User: The target is a DUF6883 domain-containing protein. Its site combines a helix-and-loop stretch, neighbouring strands and the end of the chain. The binder is an antibody Fv.

Target: MKIPNNNLSFVADNKITEYLLSDIHEIGKHKADFFKRFGFDLSDVETFKYSLIQHSIDRDIEETKDSDFGIKYELKCEIKTPDDRNPCIVTVWIVENGQEEPKLVTAYPAK

Starting binder: VH: QVQLVQSGAEVKKPGASVKVSCKAFGYTFTDYAIHWVRQAPGQGLEWVGWINPKAGATNYAQKFQGRVTMTRDTSISTAYMELSRLRSDDTAVYYCARWDYRDIRFDIWGQGTMVTVSS VL: DIQMTQSPSSVSASVGDRVTIACRASESVAYFLNWYQQRPGKAPQLLIYAADDLESGVPSRFSGSGSGTDFTLTINSLQPEDFATYYCQQIHEEPLTFGGGTKLEIK

The two are predicted to dock like this:
């Protein structure tokens, strides 16, 4: 089963530049190190954004969780990467209360 | 031998400031963030914040924002935590810990510094 | 902030017993969960990272399990040196919050 309204999936640019591909955020660095090893790069934020959005379209819901701010969805597995290794990751999306579009919360390597 | 060695115990009055040092040995100081964690007597652990020694960037828990300042001196491989406007509930052991971002863990801890705030 | 709840707060056990300690997060922390042992008067020491990975030098009688919101530390065949306080910690998002601790006492 797919997340609702995944044709409207949204990834904020600063989620990528300040967190998921950032070398300076101490808690996010391990995620950035991972994604960079598979060919993502700050010189082309749009390629990473596209791959994350496509993950939300292609992957089935692994888990759904209610929160005070909306409904969170966890999606797994393969993401398309520039180096074609296409690793298994988790993306987390929220549909906020009163909104329709899924917004990216985070992404990290699957364990 | 990788280790973190902290400054000695401090006794302070309410309203004062304290500055605790954490000196790194046996590794490249600028390759790892230093986090600070405190523990009130008989209580659990509370995260204070981190400093990245290379750039000097910091981040603090909201509870300490405006009262804590973390600094470092890379020439002597030493991190510092200063807490101002002390009150009795700041009485705790203050630990520094090395953050390994690759494996997402605190792998090395200092021995702790007891700070006692009493009138 | 993510609250971490440990249970029980204390447990009495004998050498050779199996003990389990639970840790629950108020929201998902995925596998970003560490376990520490703290002996009286000492700094915490890392036992388990990433929910179930054993730190180098830690005896194999320690194991971690769980993901998301519910985690367990298991100690098989307790030894005298295992009587200490145990803390979980989420490292998924700041502030990096700890559980309230579980004191393991000799029966």
């Amino acid at each position: 089963m797919k997340i609702p309204n995944n044709n409207l999936s949204f990834v904020a640019d600063n989620k990528i530049t300040e967190y998921l591909l950032s070398d300076i955020h101490e808690i996010g660095k391990h995620k950035a190190d991972f994604f960079k090893r598979f060919g993502f790069d700050l010189s082309d934020v749009e390629t990473f954004k596209y791959s994350l959005i496509q993950h939300s379209i292609d992957r089935d819901i692994e888990e759904t969780k209610d929160s005070d701010f909306g409904i969170k969805y966890e999606l797994k597995c393969e993401i398309k990467t520039p180096d074609d290794r296409n690793p298994c990751i988790v993306t987390v999306w929220i549909v906020e209360n009163g909104q329709e579009e899924p917004k990216l919360v985070t992404a990290y390597p699957a364990k | 031998q990788v280790q973190l060695v902290q400054s000695g115990a401090e006794v302070k009055k309410p309203g004062a400031s304290v500055k605790v040092s954490c000196k790194a040995f046996g590794y490249t100081f600028t390759d790892y963030a230093i986090h600070w964690v405190r523990q009130a007597p008989g209580q659990g652990l509370e995260w204070v914040g981190w400093i990245n020694p290379k750039a000097g960037a910091t981040n603090y828990a909201q509870k300490f924002q405006g009262r804590v300042t973390m600094t470092r001196d890379t020439s002597i491989s030493t991190a510092y935590m200063e807490l101002s406007r002390l009150r009795s509930d700041d009485t705790a052991v203050y630990y520094c810990a090395r953050w390994d971002y690759r494996d997402i863990r605190f792998d090395i801890w200092g021995q702790g510094t007891m700070v006692t705030v009493s009138s | 902030d993510i609250q971490m709840t440990q249970s029980p707060s204390s447990v009495s056990a004998s050498v050779g017993d199996r003990v389990t300690i639970a840790c629950r997060a108020s929201e998902s922390v995925a596998y970003f969960l560490n376990w520490y042992q703290q002996r009286p008067g000492k700094a915490p020491q890392l036992l388990i990272y990433a929910a179930d990975d054993l730190e180098s030098g830690v005896p194999s009688r320690f194991s971690g399990s769980g993901s998301g919101t519910d985690f367990t530390l298991t100690i098989n065949s307790l030894q005298p040196e295992d009587f200490a306080t145990y803390y979980c910690q989420q490292i998924h998002e700041e502030p990096l919050t700890f559980g309230g601790g579980t004191k393991l006492e000799i029966k």

Reply: All structures and effects here come from comparing computed predictions, not from measurements. Numbering is sequential along each chain; binder residues carry VH or VL, and unlabelled residues are the target's. The parent sequence is the best design so far.

User: VH Pro53 in CDR-H2 has no stable contact, and the backbone of VL Ala50 in CDR-L2 hydrogen-bonds to Lys111. Do VH Pro53Leu and VL Ala50Phe improve affinity?

Reply: Yes, predicted affinity improves, and this mutant becomes the parent sequence. VL Phe50 keeps the bond and adds packing against His30. VH Leu53 makes no lasting contact, but nearby VH Asn52 and VH Ala55 now reach Ile24, while VL Asp53 loses its Lys111 salt bridge. Either mutation could be responsible.

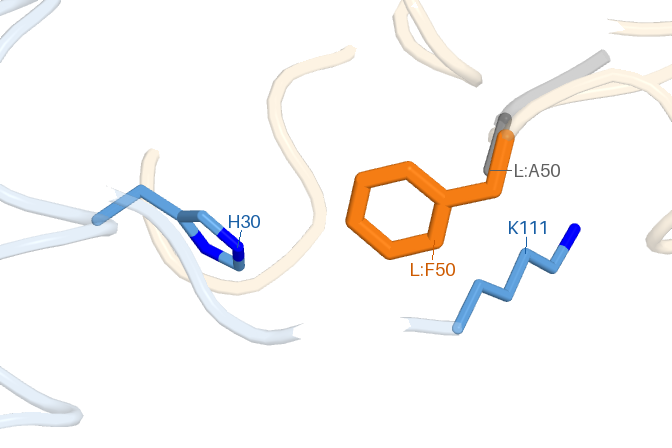
VL Ala50Phe with His30 and Lys111, showing the old side chain gray, the new orange and target residues blue. Only one of the repeated predictions is pictured each time, with dashes for its possible hydrogen bonds; the text goes by what most predictions agree on, which may be fewer bonds.

User: VL Ser28 in CDR-L1 hydrogen-bonds to Glu74, and VL His92 in CDR-L3 rests against Tyr108. Imagine VL Ser28Asp with VL His92Phe: how would affinity compare?

Reply: It is predicted to be higher, and both mutations carry forward. VL Phe92 still meets Tyr108, and VL Glu94 gains a hydrogen bond to His25. VL Asp28 sits near Glu63 and Glu74, so better aromatic packing may outweigh some charge repulsion.

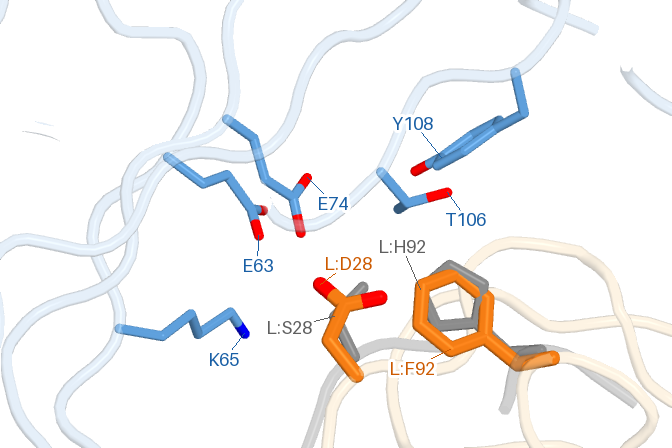
VL Ser28Asp and VL His92Phe with Glu63, Glu74 and Tyr108.

User: VH Tyr101 in CDR-H3 touches Lys29 and Asp33, its backbone bonding to His30. VL Tyr31 contacts Tyr108 and Lys111 and hydrogen-bonds to Pro109's backbone. True or false: VH Tyr101Phe with VL Tyr31Ile weakens binding.

Reply: True, predicted binding is far weaker. VH Phe101 loses Asp33, and VL Ile31 retains only Lys111, suggesting that one or both tyrosines matter.

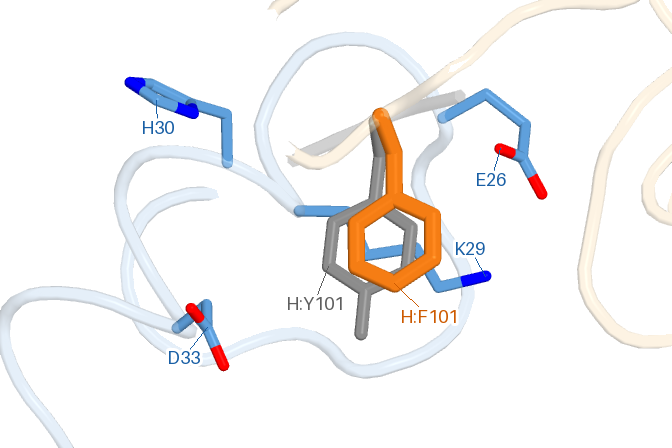
VH Tyr101Phe with Lys29, His30 and Asp33.

User: VH Trp50 covers His25, Glu26 and Ile27, and VH Arg102's backbone bonds to His30. Do VH Trp50Ser and VH Arg102Asn improve affinity?

Reply: No, predicted affinity drops sharply, and no reliable binding arrangement emerges. Serine probably cannot replace the broad tryptophan ring, though either mutation may contribute.

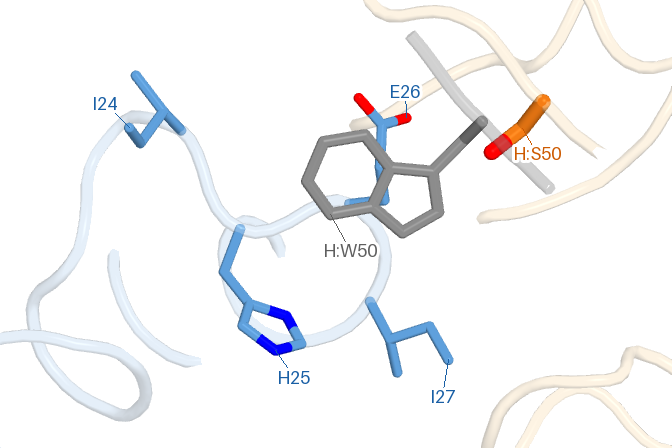
VH Trp50Ser with His25, Glu26 and Ile27.

User: VH Ala33 in CDR-H1 touches Glu26, and VL Asp52 forms a salt bridge with Lys111. How would VH Ala33Met with VL Asp52Glu compare?

Reply: Expected affinity is far lower, and the binder's placement is uncertain. Both side chains lengthen, possibly crowding closely fitted contacts.

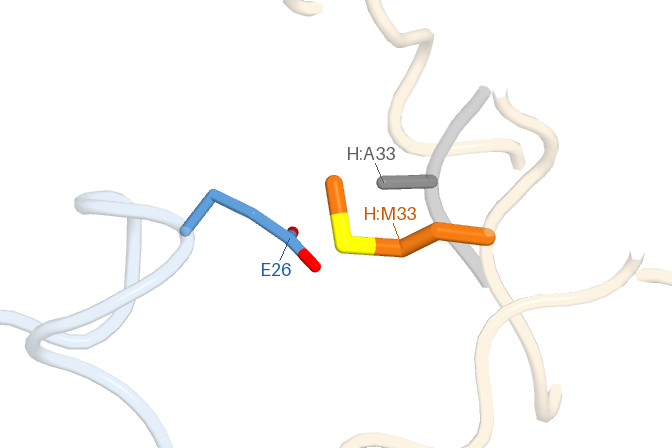
VH Ala33Met with Glu26.

User: VH Arg102 bonds to His30 through its backbone, and VH Ile104 leans on that histidine. True or false: VH Arg102Leu with VH Ile104Val binds less tightly.

Reply: False; modelled binding is roughly equal, so the parent sequence stays. Both His30 contacts survive, and VH Leu102 adds contact with Asp33. A backbone bond plausibly survives some side-chain changes, and valine preserves hydrophobic character.

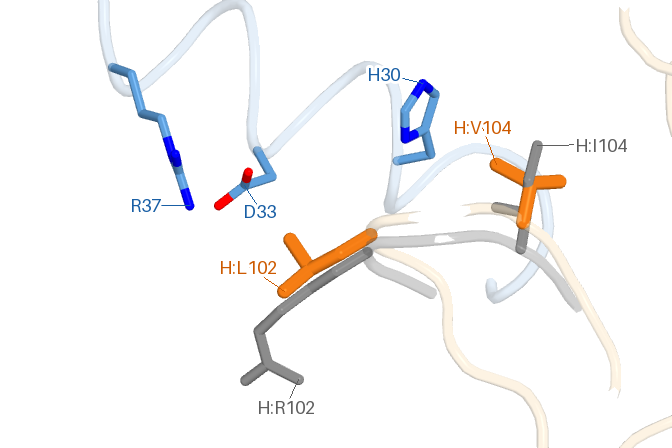
VH Arg102Leu and VH Ile104Val with His30 and Asp33.

User: VL Asp28 lies near Glu63 and Glu74, and VL Phe92 against Tyr108. Do VL Asp28Ser and VL Phe92Lys raise affinity?

Reply: No, computed affinity falls steeply. VL Ser28 grazes Lys65 and Glu74, while VL Lys92 leaves Tyr108 and only brushes Tyr19, Ile27 and Lys31. VL Glu94's bond to His25 also goes. Lost aromatic packing is a likely cause.

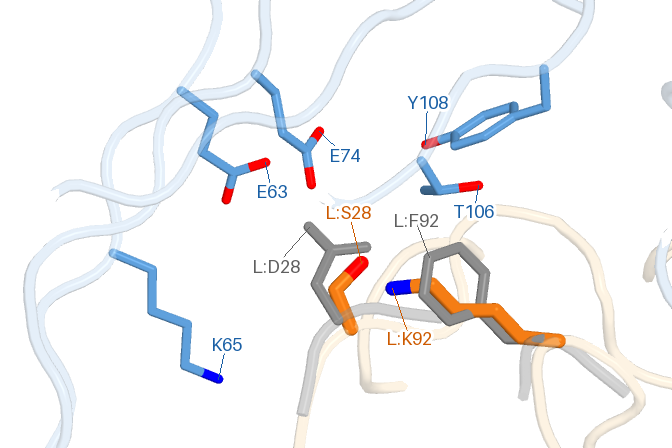
VL Asp28Ser and VL Phe92Lys with Lys65, Glu74 and Tyr108.

User: VH Ala33 touches Glu26, and VH Asn52 hydrogen-bonds to Glu26 and Ile24's backbone. Imagine VH Ala33His with VH Asn52Ser: how does it compare?

Reply: Predicted affinity is much lower, with no dependable structure of the complex. Histidine may crowd Glu26, and serine may be too short to make both bonds.

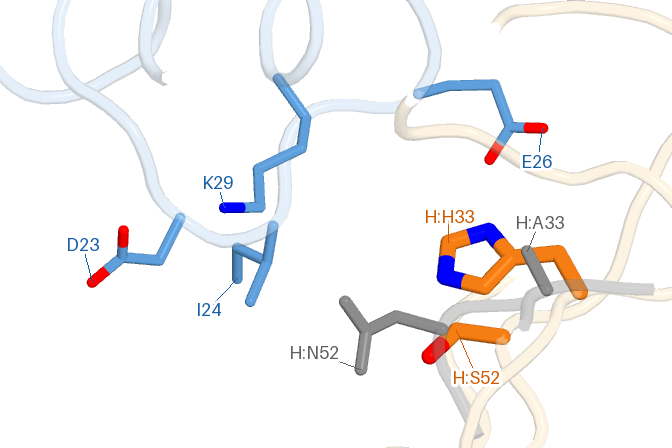
VH Ala33His and VH Asn52Ser with Ile24 and Glu26.

User: VH Tyr101 lies along Lys29 and Asp33, and VL Leu96 against Ile27. True or false: VH Tyr101Asp with VL Leu96Lys weakens binding.

Reply: True, the prediction is far weaker binding with no trustworthy pose. An acid near Asp33 and a charge against hydrophobic Ile27 could both be costly.

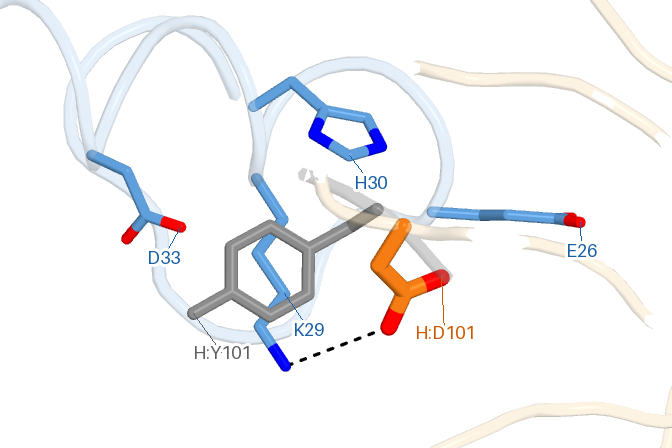
VH Tyr101Asp with Lys29 and Asp33.

User: VL Tyr31 engages Tyr108, Pro109 and Lys111, and VL Asp52 pairs with Lys111. Do VL Tyr31Glu and VL Asp52Ile improve affinity?

Reply: No, predicted affinity drops. VL Glu31 only skims Lys111, VL Ile52 finds no stable partner, and VL Phe50 loses its backbone bond. New contacts with Ile24 and Lys65 apparently cannot offset the looser hold on the target's tail.

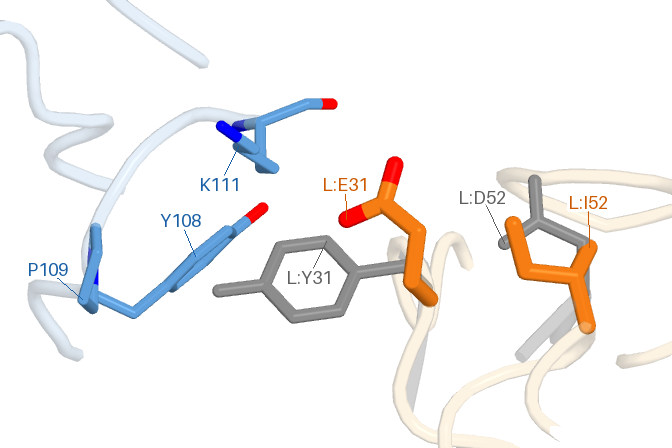
VL Tyr31Glu and VL Asp52Ile with Tyr108, Pro109 and Lys111.

User: VH Tyr101 meets Lys29, His30 and Asp33, while VL Phe50 meets His30 and Lys111. How would VH Tyr101Gln with VL Phe50Leu compare?

Reply: Modelled affinity is lower. VH Gln101 keeps Lys29 and hydrogen-bonds to Asp33, and VL Leu50 keeps its Lys111 bond. Both lose His30, which may explain the decline.

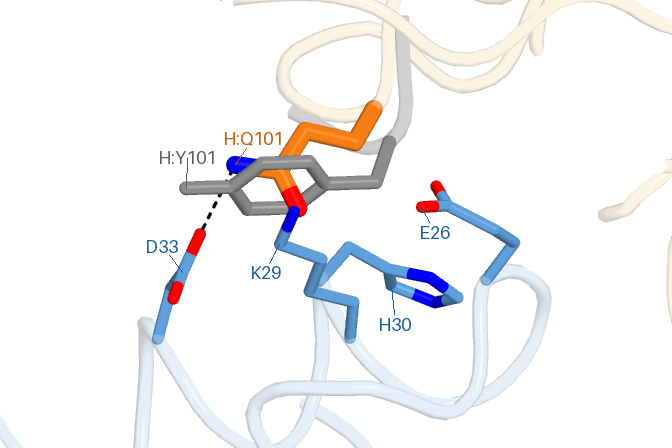
VH Tyr101Gln with Lys29, His30 and Asp33.

User: VH Trp50 spans His25 to Ile27, and VL Phe32 touches Tyr108. True or false: VH Trp50Asn with VL Phe32Asn binds less tightly.

Reply: True, far less tightly in the prediction, which cannot place the binder confidently. Small polar residues probably remove ring packing on both sides of the site.

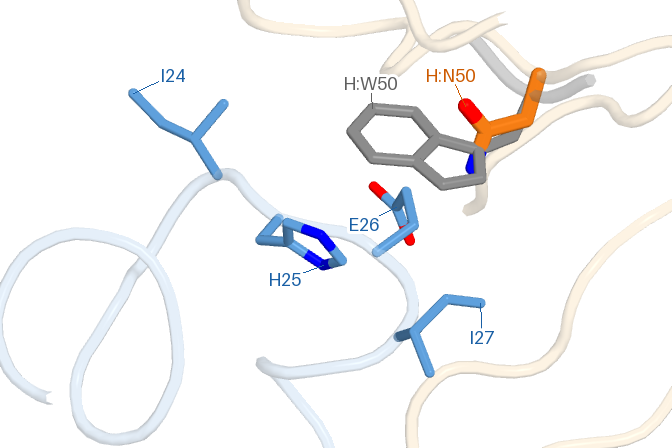
VH Trp50Asn, overlaid on the parent's pose, with His25, Glu26 and Ile27.

User: Beside VH Trp50 on that same stretch, VH Asn52 bonds to Ile24 and Glu26. Do VH Trp50Lys and VH Asn52Tyr improve affinity?

Reply: No, expected affinity drops greatly, and the binding geometry is unresolved. Lysine could in principle pair with Glu26, but losing the tryptophan ring and the compact asparagine likely costs more.

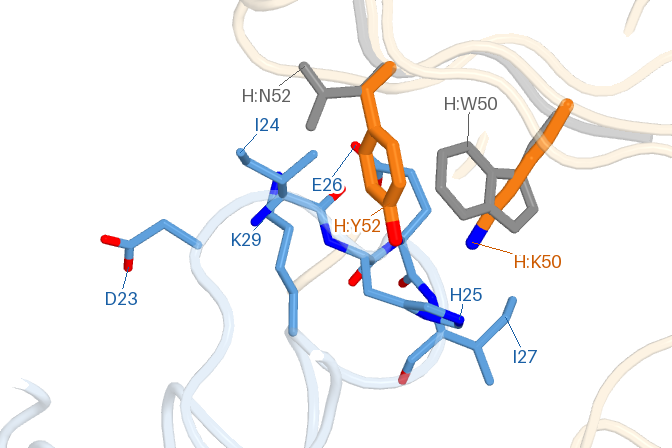
VH Trp50Lys and VH Asn52Tyr, overlaid on the parent's pose, with Ile24 through Ile27.

User: VH Ala55 touches Ile24, and VH Tyr101 contacts Lys29, His30 and Asp33. Imagine VH Ala55Val with VH Tyr101Glu: where does affinity stand?

Reply: It is predicted to be far lower. VH Val55 keeps Ile24. VH Glu101 forms a salt bridge with Lys29 but loses His30 and sits near Glu26 and Asp33, where repulsion may outweigh the new attraction.

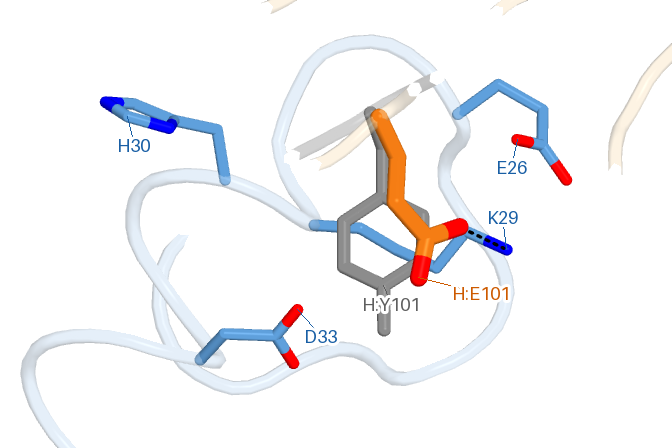
VH Tyr101Glu with Glu26, Lys29 and Asp33.

User: VL Asp28 neighbours Glu63 and Glu74, and VL Tyr31 holds Tyr108, Pro109 and Lys111. True or false: VL Asp28Tyr with VL Tyr31Asp weakens binding.

Reply: True, computed binding is much weaker. VL Tyr28 rests on Glu74, and VL Asp31 forms a salt bridge with Lys111. That seems a poor trade for the lost Tyr108 and Pro109 contacts.

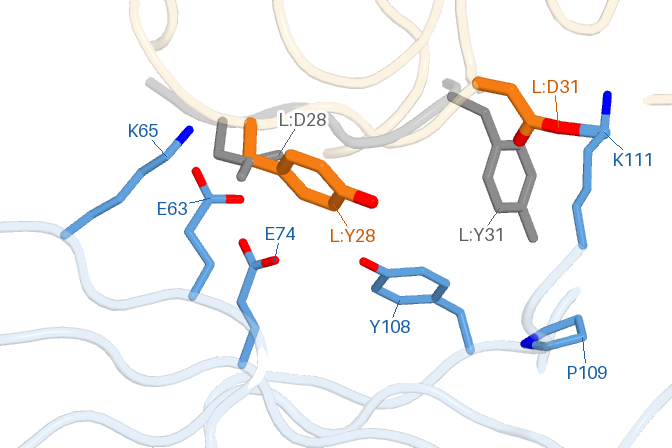
VL Asp28Tyr and VL Tyr31Asp with Glu74, Tyr108, Pro109 and Lys111.

User: VH Ile104 touches His30, and VL Asp28 faces Glu63 and Glu74. Do VH Ile104Leu and VL Asp28Ser improve affinity?

Reply: Yes, predicted affinity improves, and both mutations are kept. VH Leu104 still contacts His30, while the restored VL Ser28 just grazes Glu74. Reduced repulsion, a better leucine fit or both may help. This also points to VL Phe92Lys as the likelier problem in its earlier pairing with this serine.

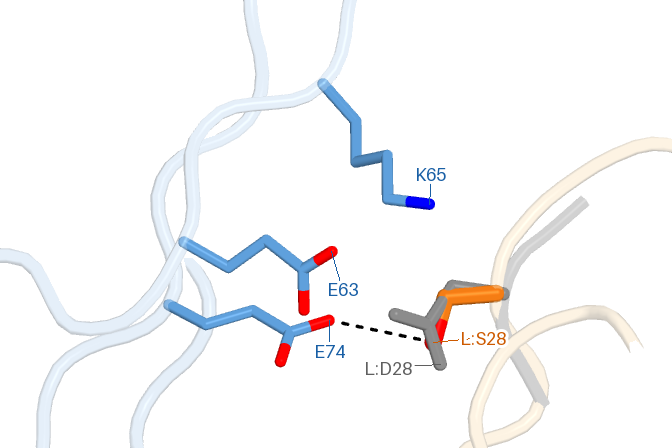
VL Asp28Ser with Glu63, Lys65 and Glu74.

User: Which design is best overall?

Reply: This last mutant, which differs from the start by VH Pro53Leu, VH Ile104Leu, VL Ala50Phe and VL His92Phe. Its interface is confidently modelled, and its predicted binding is far better than the starting binder's.

Final binder: VH: QVQLVQSGAEVKKPGASVKVSCKAFGYTFTDYAIHWVRQAPGQGLEWVGWINLKAGATNYAQKFQGRVTMTRDTSISTAYMELSRLRSDDTAVYYCARWDYRDLRFDIWGQGTMVTVSS VL: DIQMTQSPSSVSASVGDRVTIACRASESVAYFLNWYQQRPGKAPQLLIYFADDLESGVPSRFSGSGSGTDFTLTINSLQPEDFATYYCQQIFEEPLTFGGGTKLEIK

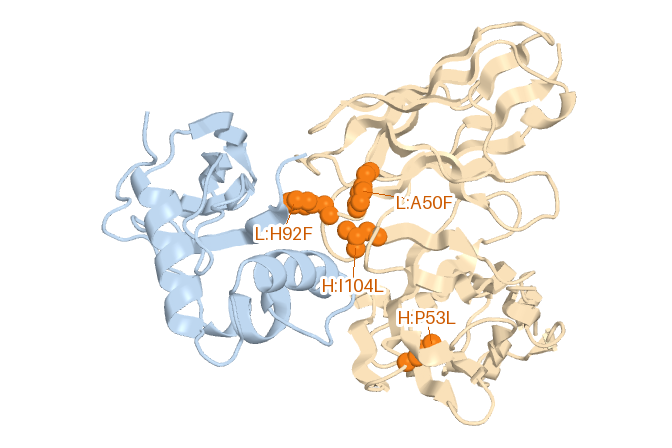
The final complex, with the target pale blue, the binder pale orange and changed side chains as orange spheres.

User: What does this target want from a binder?

Reply: The predictions favor aromatic packing backed by well-placed polar bonds, although paired mutations leave individual contributions uncertain.

Along Ile24 to Ile27, they favor tryptophan at VH 50, hydrogen-bonding asparagine at VH 52, small alanine at VH 33 and hydrophobic leucine at VL 96. VH Trp99 also sits here but is untested. Around His30, they favor tyrosine at VH 101, phenylalanine at VL 50 and an aliphatic residue such as leucine at VH 104. From Tyr108 to Lys111, they favor tyrosine at VL 31, phenylalanines at VL 32 and VL 92, and aspartate at VL 52 for the salt bridge.

They argue against enlarging VH 33, putting acids at VH 101 or possibly VL 28, and placing lysine at hydrophobic contacts. Trading an interface ring for a smaller or charged side chain looks unfavorable, even when a salt bridge results.